User: A phenylalanine on a strand stands out in this site, which is otherwise mostly helical. The target is an EthD domain-containing protein from Rhizorhabdus, possibly just one domain of it, and the binder is a nanobody, numbered sequentially along its chain.

Target: MAYKMVTLLRKRDDLSLEQFRRDYEGRHALLGRRVLQGRAIRYERRYIEPFAPDATGSADHHVLLEVWYADKAACEGAMAWLTSDAVAQEIAEDEELIFDRSATRFYVVADEIETPGIADPA

Starting nanobody: QVQLVESGGGLVQAGDSLRLSCAASGRTFFASRIGWFRQALGKEREFVAVINIFGGNTYYTDSVKGRFTISRDNAKNTVYLQMNSLKPEDTAVYYCARLDDYNPKLRRKPDAYDYWGQGTQVTVSS

Structure prediction before any mutation:
């Protein structure tokens, strides 16, 4: 069973959502692909919005990032790599350009439980 | 709320060993590092060692390489500094500190660290 990390990411306040998406997909995600190549098995960014409009415009997070690894050991190896001197400076400095890094939240998916047939007619 | 509490300091003889502990509470971020700094009387705080919370990478100042070992027990949320072959020059107040950034440019800079313990005294007599 794949080992999945979920990360909630907030854009910098000084970026519009359009600028953020352009910078993320056009630059940061290319960096992500390069550093995760051969270490992760799946790498996805889901852009999310509040379900109900927020009159303040204060969204907590703008992206749900999902990265799948073959197993826990592969995830730990990738994390050691991402924080190593080989790549860590480049990644950290690129994150500063687009994210409010104080808002980042990290999760491991501990369990996934599916309800079969939920789409079936009652 | 991050809190750091050092323990394990004391008075020892040159050549002795001592193990410092840094008990951390509060949320741990992926990018977090726990470092040890020391401050001798009349001097500025200086970097000693740092460990990445995830990945476990370690870095040391040159004067302690081969003598000091930083490690982490993730289950106890505790970082250790094993200090072997102590010298009078190692006499200082030792602080643990937390940096929520894995940029290598920041790991040696006291000003980059957001959270600090109260310190523990290590005195090495000749």
């Amino acid at each position: 069973m794949a080992y999945k990390m979920v990360t909630l990411l907030r854009k910098r306040d000084d970026l519009s959502l359009e600028q953020f998406r352009r910078d993320y997909e056009g630059r940061h995600a290319l960096l992500g692909r390069r550093v995760l190549q051969g270490r992760a098995i799946r790498y996805e960014r889901r852009y999310i919005e509040p379900f109900a409009p927020d009159a303040t415009g204060s969204a907590d997070h703008h992206v749900l990032l999902e990265v799948w690894y073959a197993d826990k050991a592969a995830c730990e190896g990738a994390m050691a790599w991402l924080t190593s001197d080989a790549v860590a400076q480049e990644i950290a400095e690129d994150e500063e350009l687009i994210f409010d890094r104080s808002a980042t939240r990290f999760y491991v998916v501990a369990d996934e439980i599916e309800t079969p047939g939920i789409a079936d007619p009652a | 709320q991050v809190q750091l509490v050092e323990s394990g300091g004391g008075l020892v003889q040159a050549g002795d060993s001592l193990r410092l502990s840094c008990a951390a509470s509060g949320r741990t971020f992926f990018a977090s590092r726990i470092g040890w700094f020391r401050q001798a009387l009349g001097k500025e705080r200086e970097f000693v060692a740092v460990i990445n919370i995830f990945g476990g990478n370690t870095y040391y100042t040159d004067s302690v390489k081969g003598r000091f070992t930083i490690s982490r027990d993730n289950a106890k949320n505790t970082v250790y500094l094993q200090m072997n072959s102590l010298k009078p020059e190692d006499t200082a107040v030792y602080y643990c500190a937390r940096l929520d950034d894995y940029n290598p440019k920041l790991r040696r800079k006291p000003d980059a660290y957001d959270y600090w313990g109260q310190g523990t005294q290590v005195t090495v007599s000749s």

Where does the nanobody sit?

Reply: Its CDR1 lies by that residue, the target's Phe106. CDR2 meets the target around Met79 and Thr83, and CDR3 runs along the target's Asp85 to Glu95. All structures and binding effects here are computed, not measured.

User: Is the nanobody variant Gly55→Val/Tyr102→Ile predicted to gain or lose affinity?

Reply: Likely to gain, and both changes are carried forward. In CDR2, Gly55 only grazes the target's Ala80, whereas valine rests against it and Met79. In CDR3, Ile102 keeps tyrosine's contacts with the target's Thr83, Ala88 and Ile91, giving up Ala92 and a hydrogen bond to Glu95. Branched hydrocarbon side chains plausibly suit these largely nonpolar patches, though neither change is tested alone.

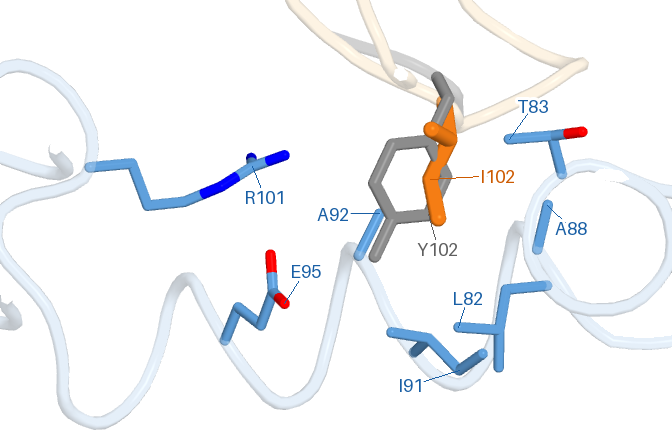
Tyr102→Ile near the target's Thr83, Ala88 and Ile91, with the old side chain gray, the new one orange and target residues blue. These views use one predicted model apiece and draw its polar contacts as dashes; the text follows the consensus of the predictions, so the two can differ.

User: Is Phe29→Pro/Asn57→Leu bad news for predicted binding?

Reply: Yes, predicted binding suffers badly. Phe29 in CDR1 lies against the target's Phe106, and Asn57 in CDR2 brushes the target's Thr83. The variant cannot be placed reliably, so its contacts are unknown. Proline restricts the backbone and might distort CDR1.

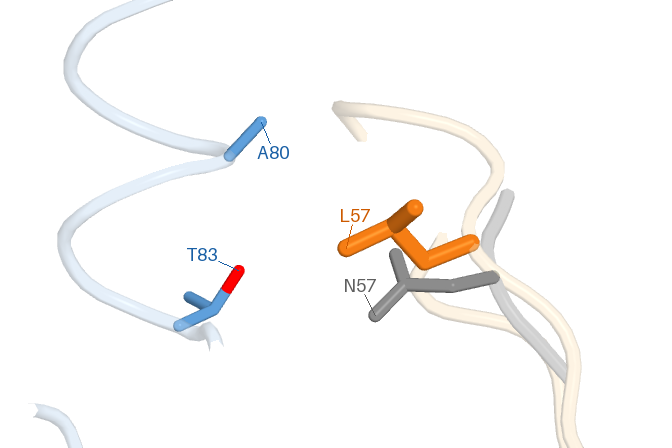
Asn57→Leu beside the target's Ala80 and Thr83.

User: Relative to the best design so far, would Arg27→Tyr/Phe30→Ile be expected to raise or lower binding?

Reply: It is expected to lower it, by a lot. Position 27 in CDR1 has no lasting contact either way. Phe30 spans the target's Met79, Thr83 and Phe106, while isoleucine reaches only Phe106. The nanobody's Phe29 also leaves that ring, and its Phe54 picks up the target's Glu76. Isoleucine may be too small to bridge helix and strand.

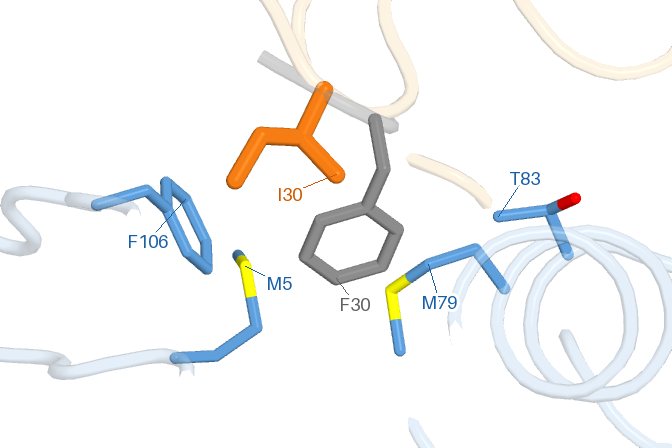
Phe30→Ile among the target's Met79, Thr83 and Phe106.

User: Does Phe29→Asn/Ala31→Arg/Ile53→Val outperform the best design so far?

Reply: It does in the predictions, and all three changes stay. Asn29 still touches the target's Phe106. Arg31 now reaches that ring too, which alanine does not, despite nearing the like-charged target Arg101. Position 53 in CDR2 remains out of contact. Fuller coverage of the ring may explain the gain.

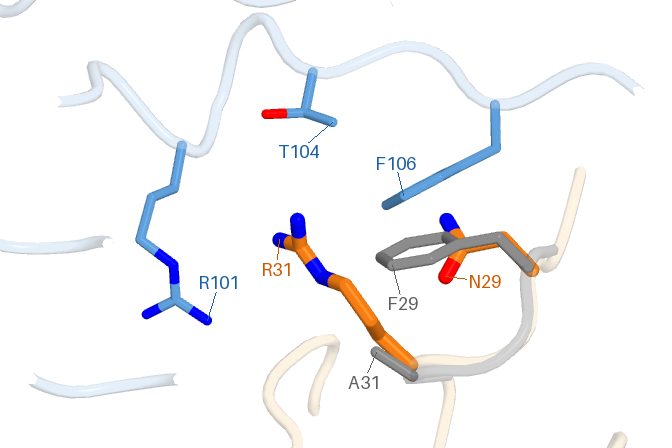
Ala31→Arg and Phe29→Asn near the target's Arg101, Thr104 and Phe106.

User: Is Asn52→Ser/Asn103→Tyr expected to gain or lose affinity?

Reply: It is expected to lose heavily. Asn52 in CDR2 only skims the target's Thr83, but Asn103 in CDR3 nestles against the target's Gln89 and Ala92 and hydrogen-bonds to Glu93. No dependable arrangement emerges for the variant. Tyrosine may be too bulky for a spot that fits a small amide.

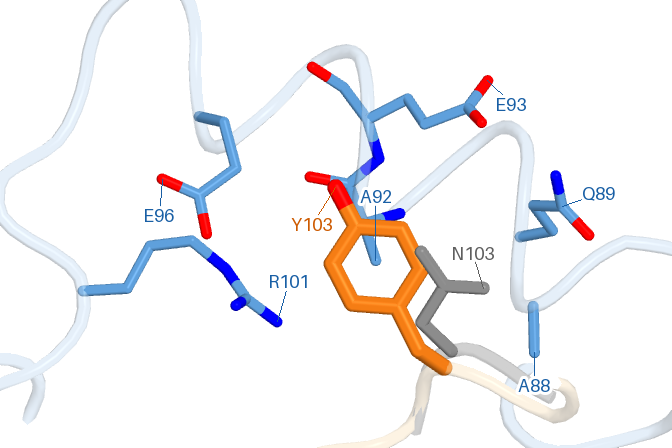
Asn103→Tyr by the target's Gln89, Ala92 and Glu93.

User: Does Phe30→Ile/Pro104→Gly hurt modelled binding?

Reply: Yes, severely, according to the model, which finds no convincing complex. The changes remove Phe30's bridging ring and the CDR3 proline that sits against the target's Ala88 and Gln89. Glycine offers no side chain and may loosen the loop. Either change could be responsible.

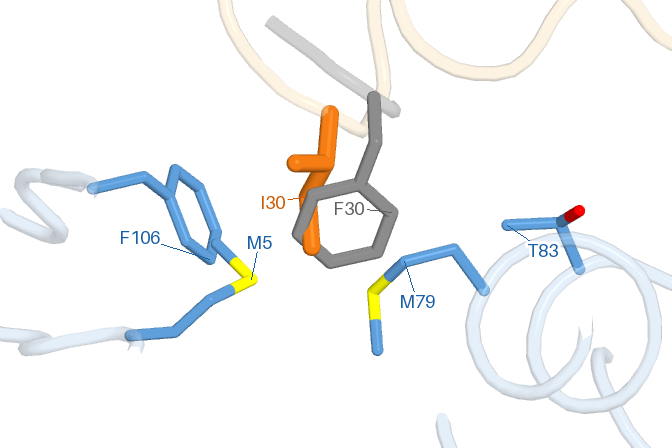
Phe30→Ile with the target's Met5, Met79, Thr83 and Phe106.

User: Would Arg31→Thr/Lys105→Asn raise or lower predicted binding?

Reply: Neither; predicted binding is about unchanged, and the variant is not adopted. Thr31 keeps contact with the target's Phe106 without putting a charge near its Arg101. In CDR3, Lys105 leans on the target's Gln89 and forms a salt bridge with Glu93, whereas asparagine hydrogen-bonds to Gln89. The nanobody's Tyr59 also lets go of the target's Asp85. Both old side chains seem replaceable, unless opposing effects cancel.

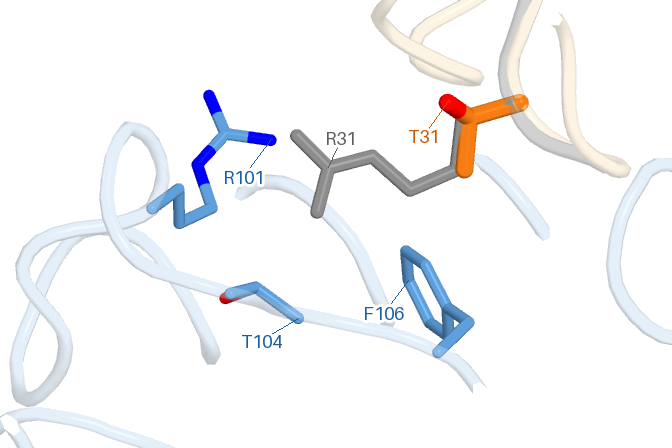
Arg31→Thr next to the target's Arg101 and Phe106.

User: Is it correct that Val55→Lys/Pro104→Gln beats the best design so far?

Reply: No, it is predicted to fall far short, with no trustworthy placement. Val55 rests on the target's Ala80 and Thr83, and Pro104 on the target's Ala88 and Gln89. Long, flexible, polar side chains probably make poor substitutes at these close contacts.

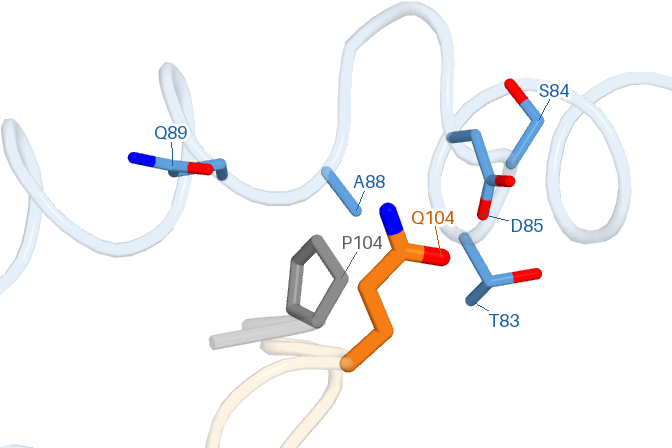
Pro104→Gln near the target's Asp85, Ala88 and Gln89.

User: Is Tyr59→Trp/Pro104→Ala predicted to gain or lose affinity?

Reply: Likely to lose a great deal. Trp59, in CDR2, keeps tyrosine's hydrogen bond to the target's Asp85 but no longer lies against it. Ala104 loses the target's Ala88 and merely grazes Asp85 and Gln89, while the nanobody's Asn103 loses its hydrogen bond to the target's Glu93. This suggests that proline also positions its neighbor.

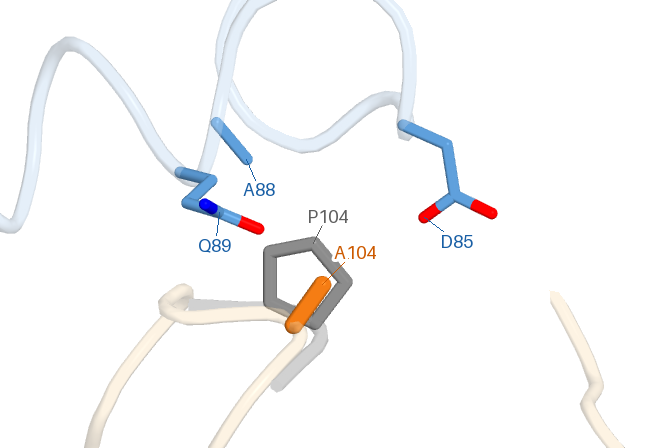
Pro104→Ala by the target's Asp85, Ala88 and Gln89.

User: Is Asn103→Gln/Arg107→Val bad news?

Reply: Yes, computed binding drops steeply, and the nanobody's position becomes uncertain. Glutamine lengthens the amide that reaches the target's Glu93, perhaps spoiling its fit. Valine cannot replace the salt bridge from Arg107 in CDR3 to the target's Asp85. Both changes thus disturb partners of acidic target residues.

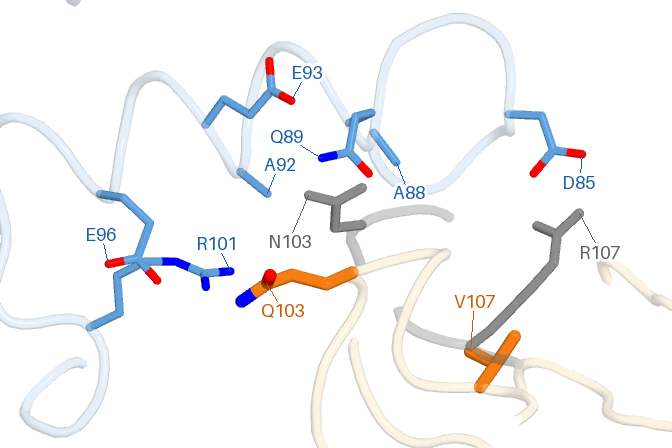
Asn103→Gln and Arg107→Val near the target's Asp85, Gln89 and Glu93.

User: Would Asn57→Thr/Ile102→Val/Asn103→His be expected to raise or lower binding?

Reply: Lower it, the predictions say. Thr57 loses asparagine's faint touch on the target's Thr83. Val102 holds the target's Thr83 and Ala88 but falls short of Ile91. His103 preserves asparagine's contacts and presses on the target's Glu93, which loses its salt bridge to the nanobody's Lys105. The nanobody's Pro104 gains contact with the target's Asp85, apparently not enough to make up for the losses.

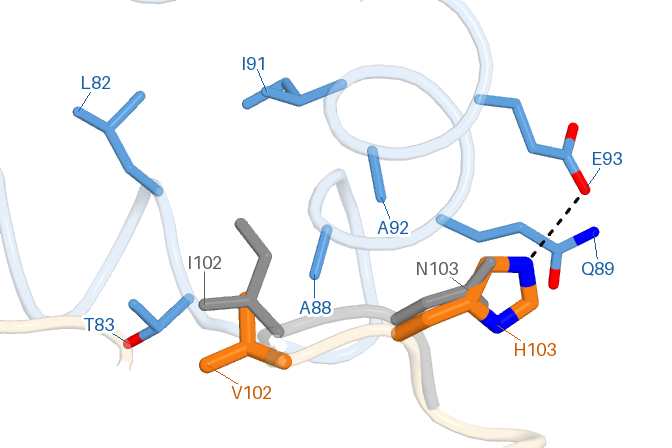
Asn103→His and Ile102→Val along the target's Ala88, Ile91 and Glu93.

User: Does Asn29→Thr/Lys105→Val outperform the best design so far?

Reply: No, the two are on par in the model, so neither change is kept. Thr29 meets the target's Phe106 as asparagine does. Val105 stays against the target's Gln89 without the salt bridge to Glu93. That bridge again looks dispensable.

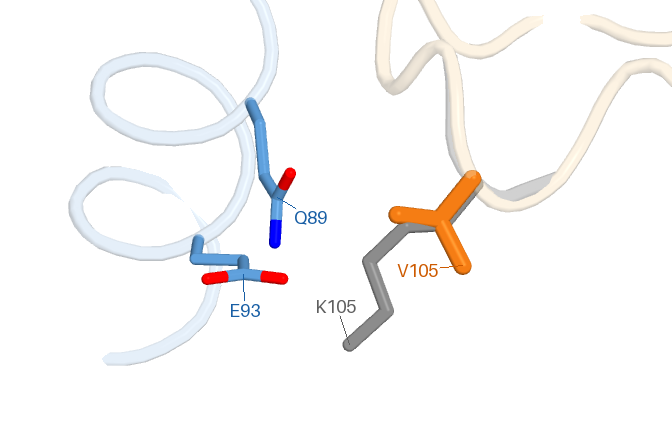
Lys105→Val beside the target's Gln89 and Glu93.

User: Is Arg33→Lys/Phe54→Val expected to gain or lose affinity?

Reply: It is predicted to gain, and becomes the best design so far. Arg33 in CDR1 just brushes the target's Thr83, while lysine makes no lasting contact. Neither residue at 54 in CDR2 engages the target steadily. These contacts don't explain the gain, which may come from how the loops settle.

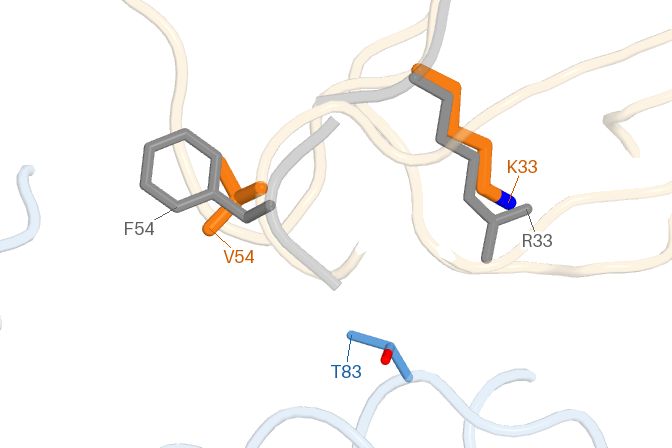
Phe54→Val and Arg33→Lys with the target's Thr83.

User: Is Arg31→Lys/Val55→Ala bad for predicted binding?

Reply: Yes, modelled binding suffers greatly. Arg31 by now hydrogen-bonds to the backbone of the target's Arg101. Lysine loses that bond, though it keeps the target's Phe106 and adds a salt bridge to Glu95. Val55 covers the target's Met79, Ala80 and Thr83, whereas alanine only skims the last two. In CDR3, Ile102 slips off the target's Thr83, and Asn103 off the target's Gln89 and Glu93. The new salt bridge apparently cannot offset a looser overall fit.

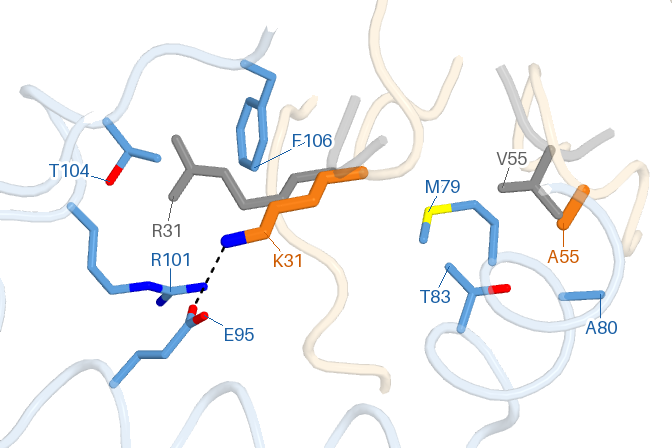
Arg31→Lys and Val55→Ala near the target's Met79, Ala80, Glu95 and Phe106.

User: Would Pro104→Tyr/Lys105→His raise or lower computed binding?

Reply: Most likely lower it sharply; no reliable complex is predicted. Both old residues touch the target's Gln89, and proline also meets its Ala88. Since position 105 tolerates other substitutions, swapping the compact proline for a large aromatic is the stronger suspect.

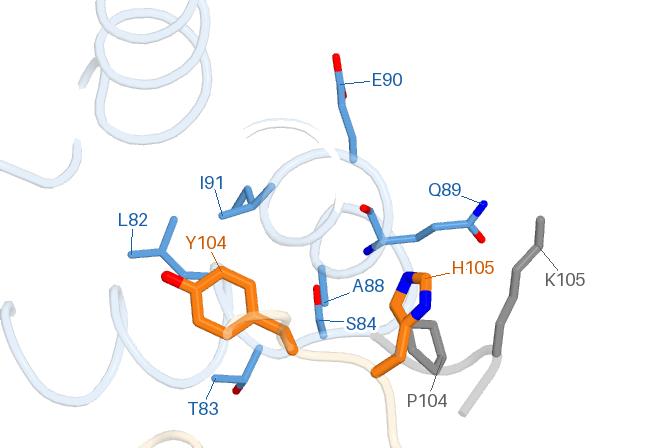
Pro104→Tyr and Lys105→His, overlaid on the earlier design's pose, near the target's Ala88 and Gln89.

User: Does Ile102→Val/Lys105→Asp do better than the best design so far?

Reply: No, its predicted binding is far weaker and its placement unresolved. Valine shortens the side chain that reaches the target's Ile91. Aspartate replaces the lysine on the target's Gln89 and might be repelled by the nearby target Glu93.

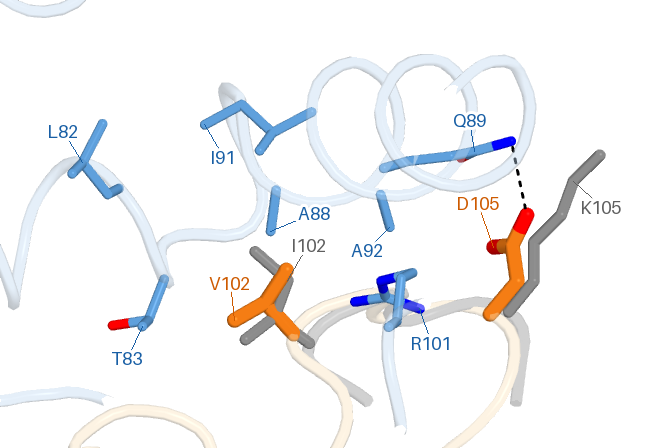
Ile102→Val and Lys105→Asp by the target's Ala88, Gln89 and Ile91.

User: Is Arg31→His/Ile102→Val predicted to gain or lose affinity?

Reply: Likely to lose substantially, with no clear binding arrangement. Histidine is shorter than the arginine that touches the target's Phe106 and Arg101 backbone. Every variant with Val102 fares worse, hinting that isoleucine's extra carbon matters, though other changes always accompany it.

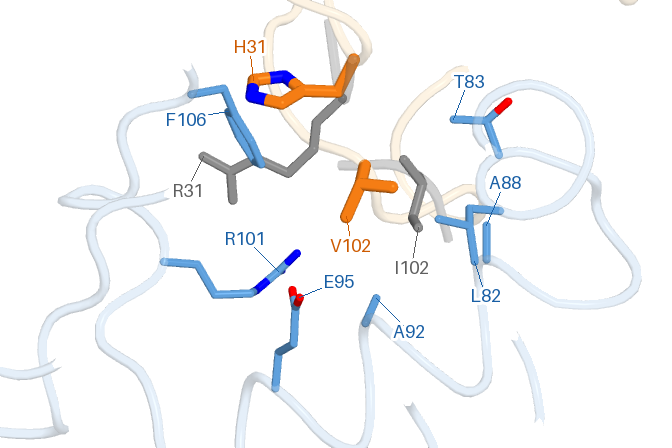
Ile102→Val and Arg31→His near the target's Thr83, Ala88, Arg101 and Phe106.

User: Is Arg31→Ser/Val55→Phe expected to hurt binding?

Reply: Yes, predicted binding falls a long way. Ser31 loses arginine's hold on the target's Phe106 and Arg101. Phe55 keeps the target's Met79 and Ala80 but loses Thr83, so extra bulk does not seem to buy a better fit.

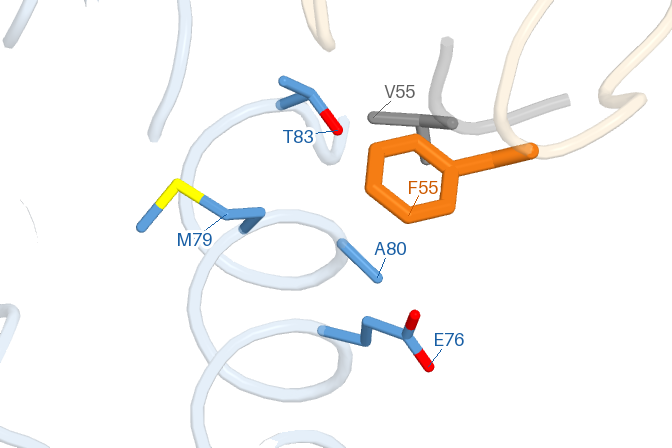
Val55→Phe beside the target's Met79, Ala80 and Thr83.

User: Which design comes out best overall?

Reply: The one carrying Phe29→Asn/Ala31→Arg/Arg33→Lys/Ile53→Val/Phe54→Val/Gly55→Val/Tyr102→Ile. It is predicted to bind far better than the start, with a confidently modelled interface.

Final nanobody: QVQLVESGGGLVQAGDSLRLSCAASGRTNFRSKIGWFRQALGKEREFVAVINVVVGNTYYTDSVKGRFTISRDNAKNTVYLQMNSLKPEDTAVYYCARLDDINPKLRRKPDAYDYWGQGTQVTVSS

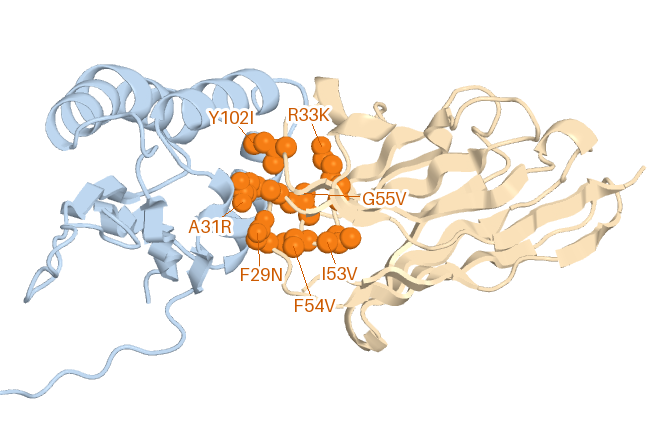
The final complex, with the target pale blue, the nanobody pale orange and side chains that differ from the start as orange spheres.

User: What does this target want from a binder?

Reply: The predictions favor medium, branched nonpolar side chains against its helical surface: Val55 on the target's Met79, Ala80 and Thr83, and Ile102 on the target's Thr83, Ala88 and Ile91. In CDR1 they favor aromatic Phe30 by the target's Met79, with residues at 29 and 31 that reach the target's Phe106. Asparagine or threonine serves at 29, and arginine at 31, where threonine also seems tolerated.

In CDR3 they favor rigid Pro104 against the target's Ala88 and Gln89, and the small amide of Asn103 bonding to the target's Glu93. The best design also keeps salt bridges from its Arg107 to the target's Asp85 and from its Asp101 to the target's Arg101, the latter untested. Position 105 appears to accept lysine, asparagine or valine.

Because changes always come in combination, each preference is an inference. On that footing, the predictions argue against replacing the nanobody's Phe30, Asn103, Pro104 or Arg107, shortening Ile102, putting an acid at 105, or making position 55 tiny, bulky or charged.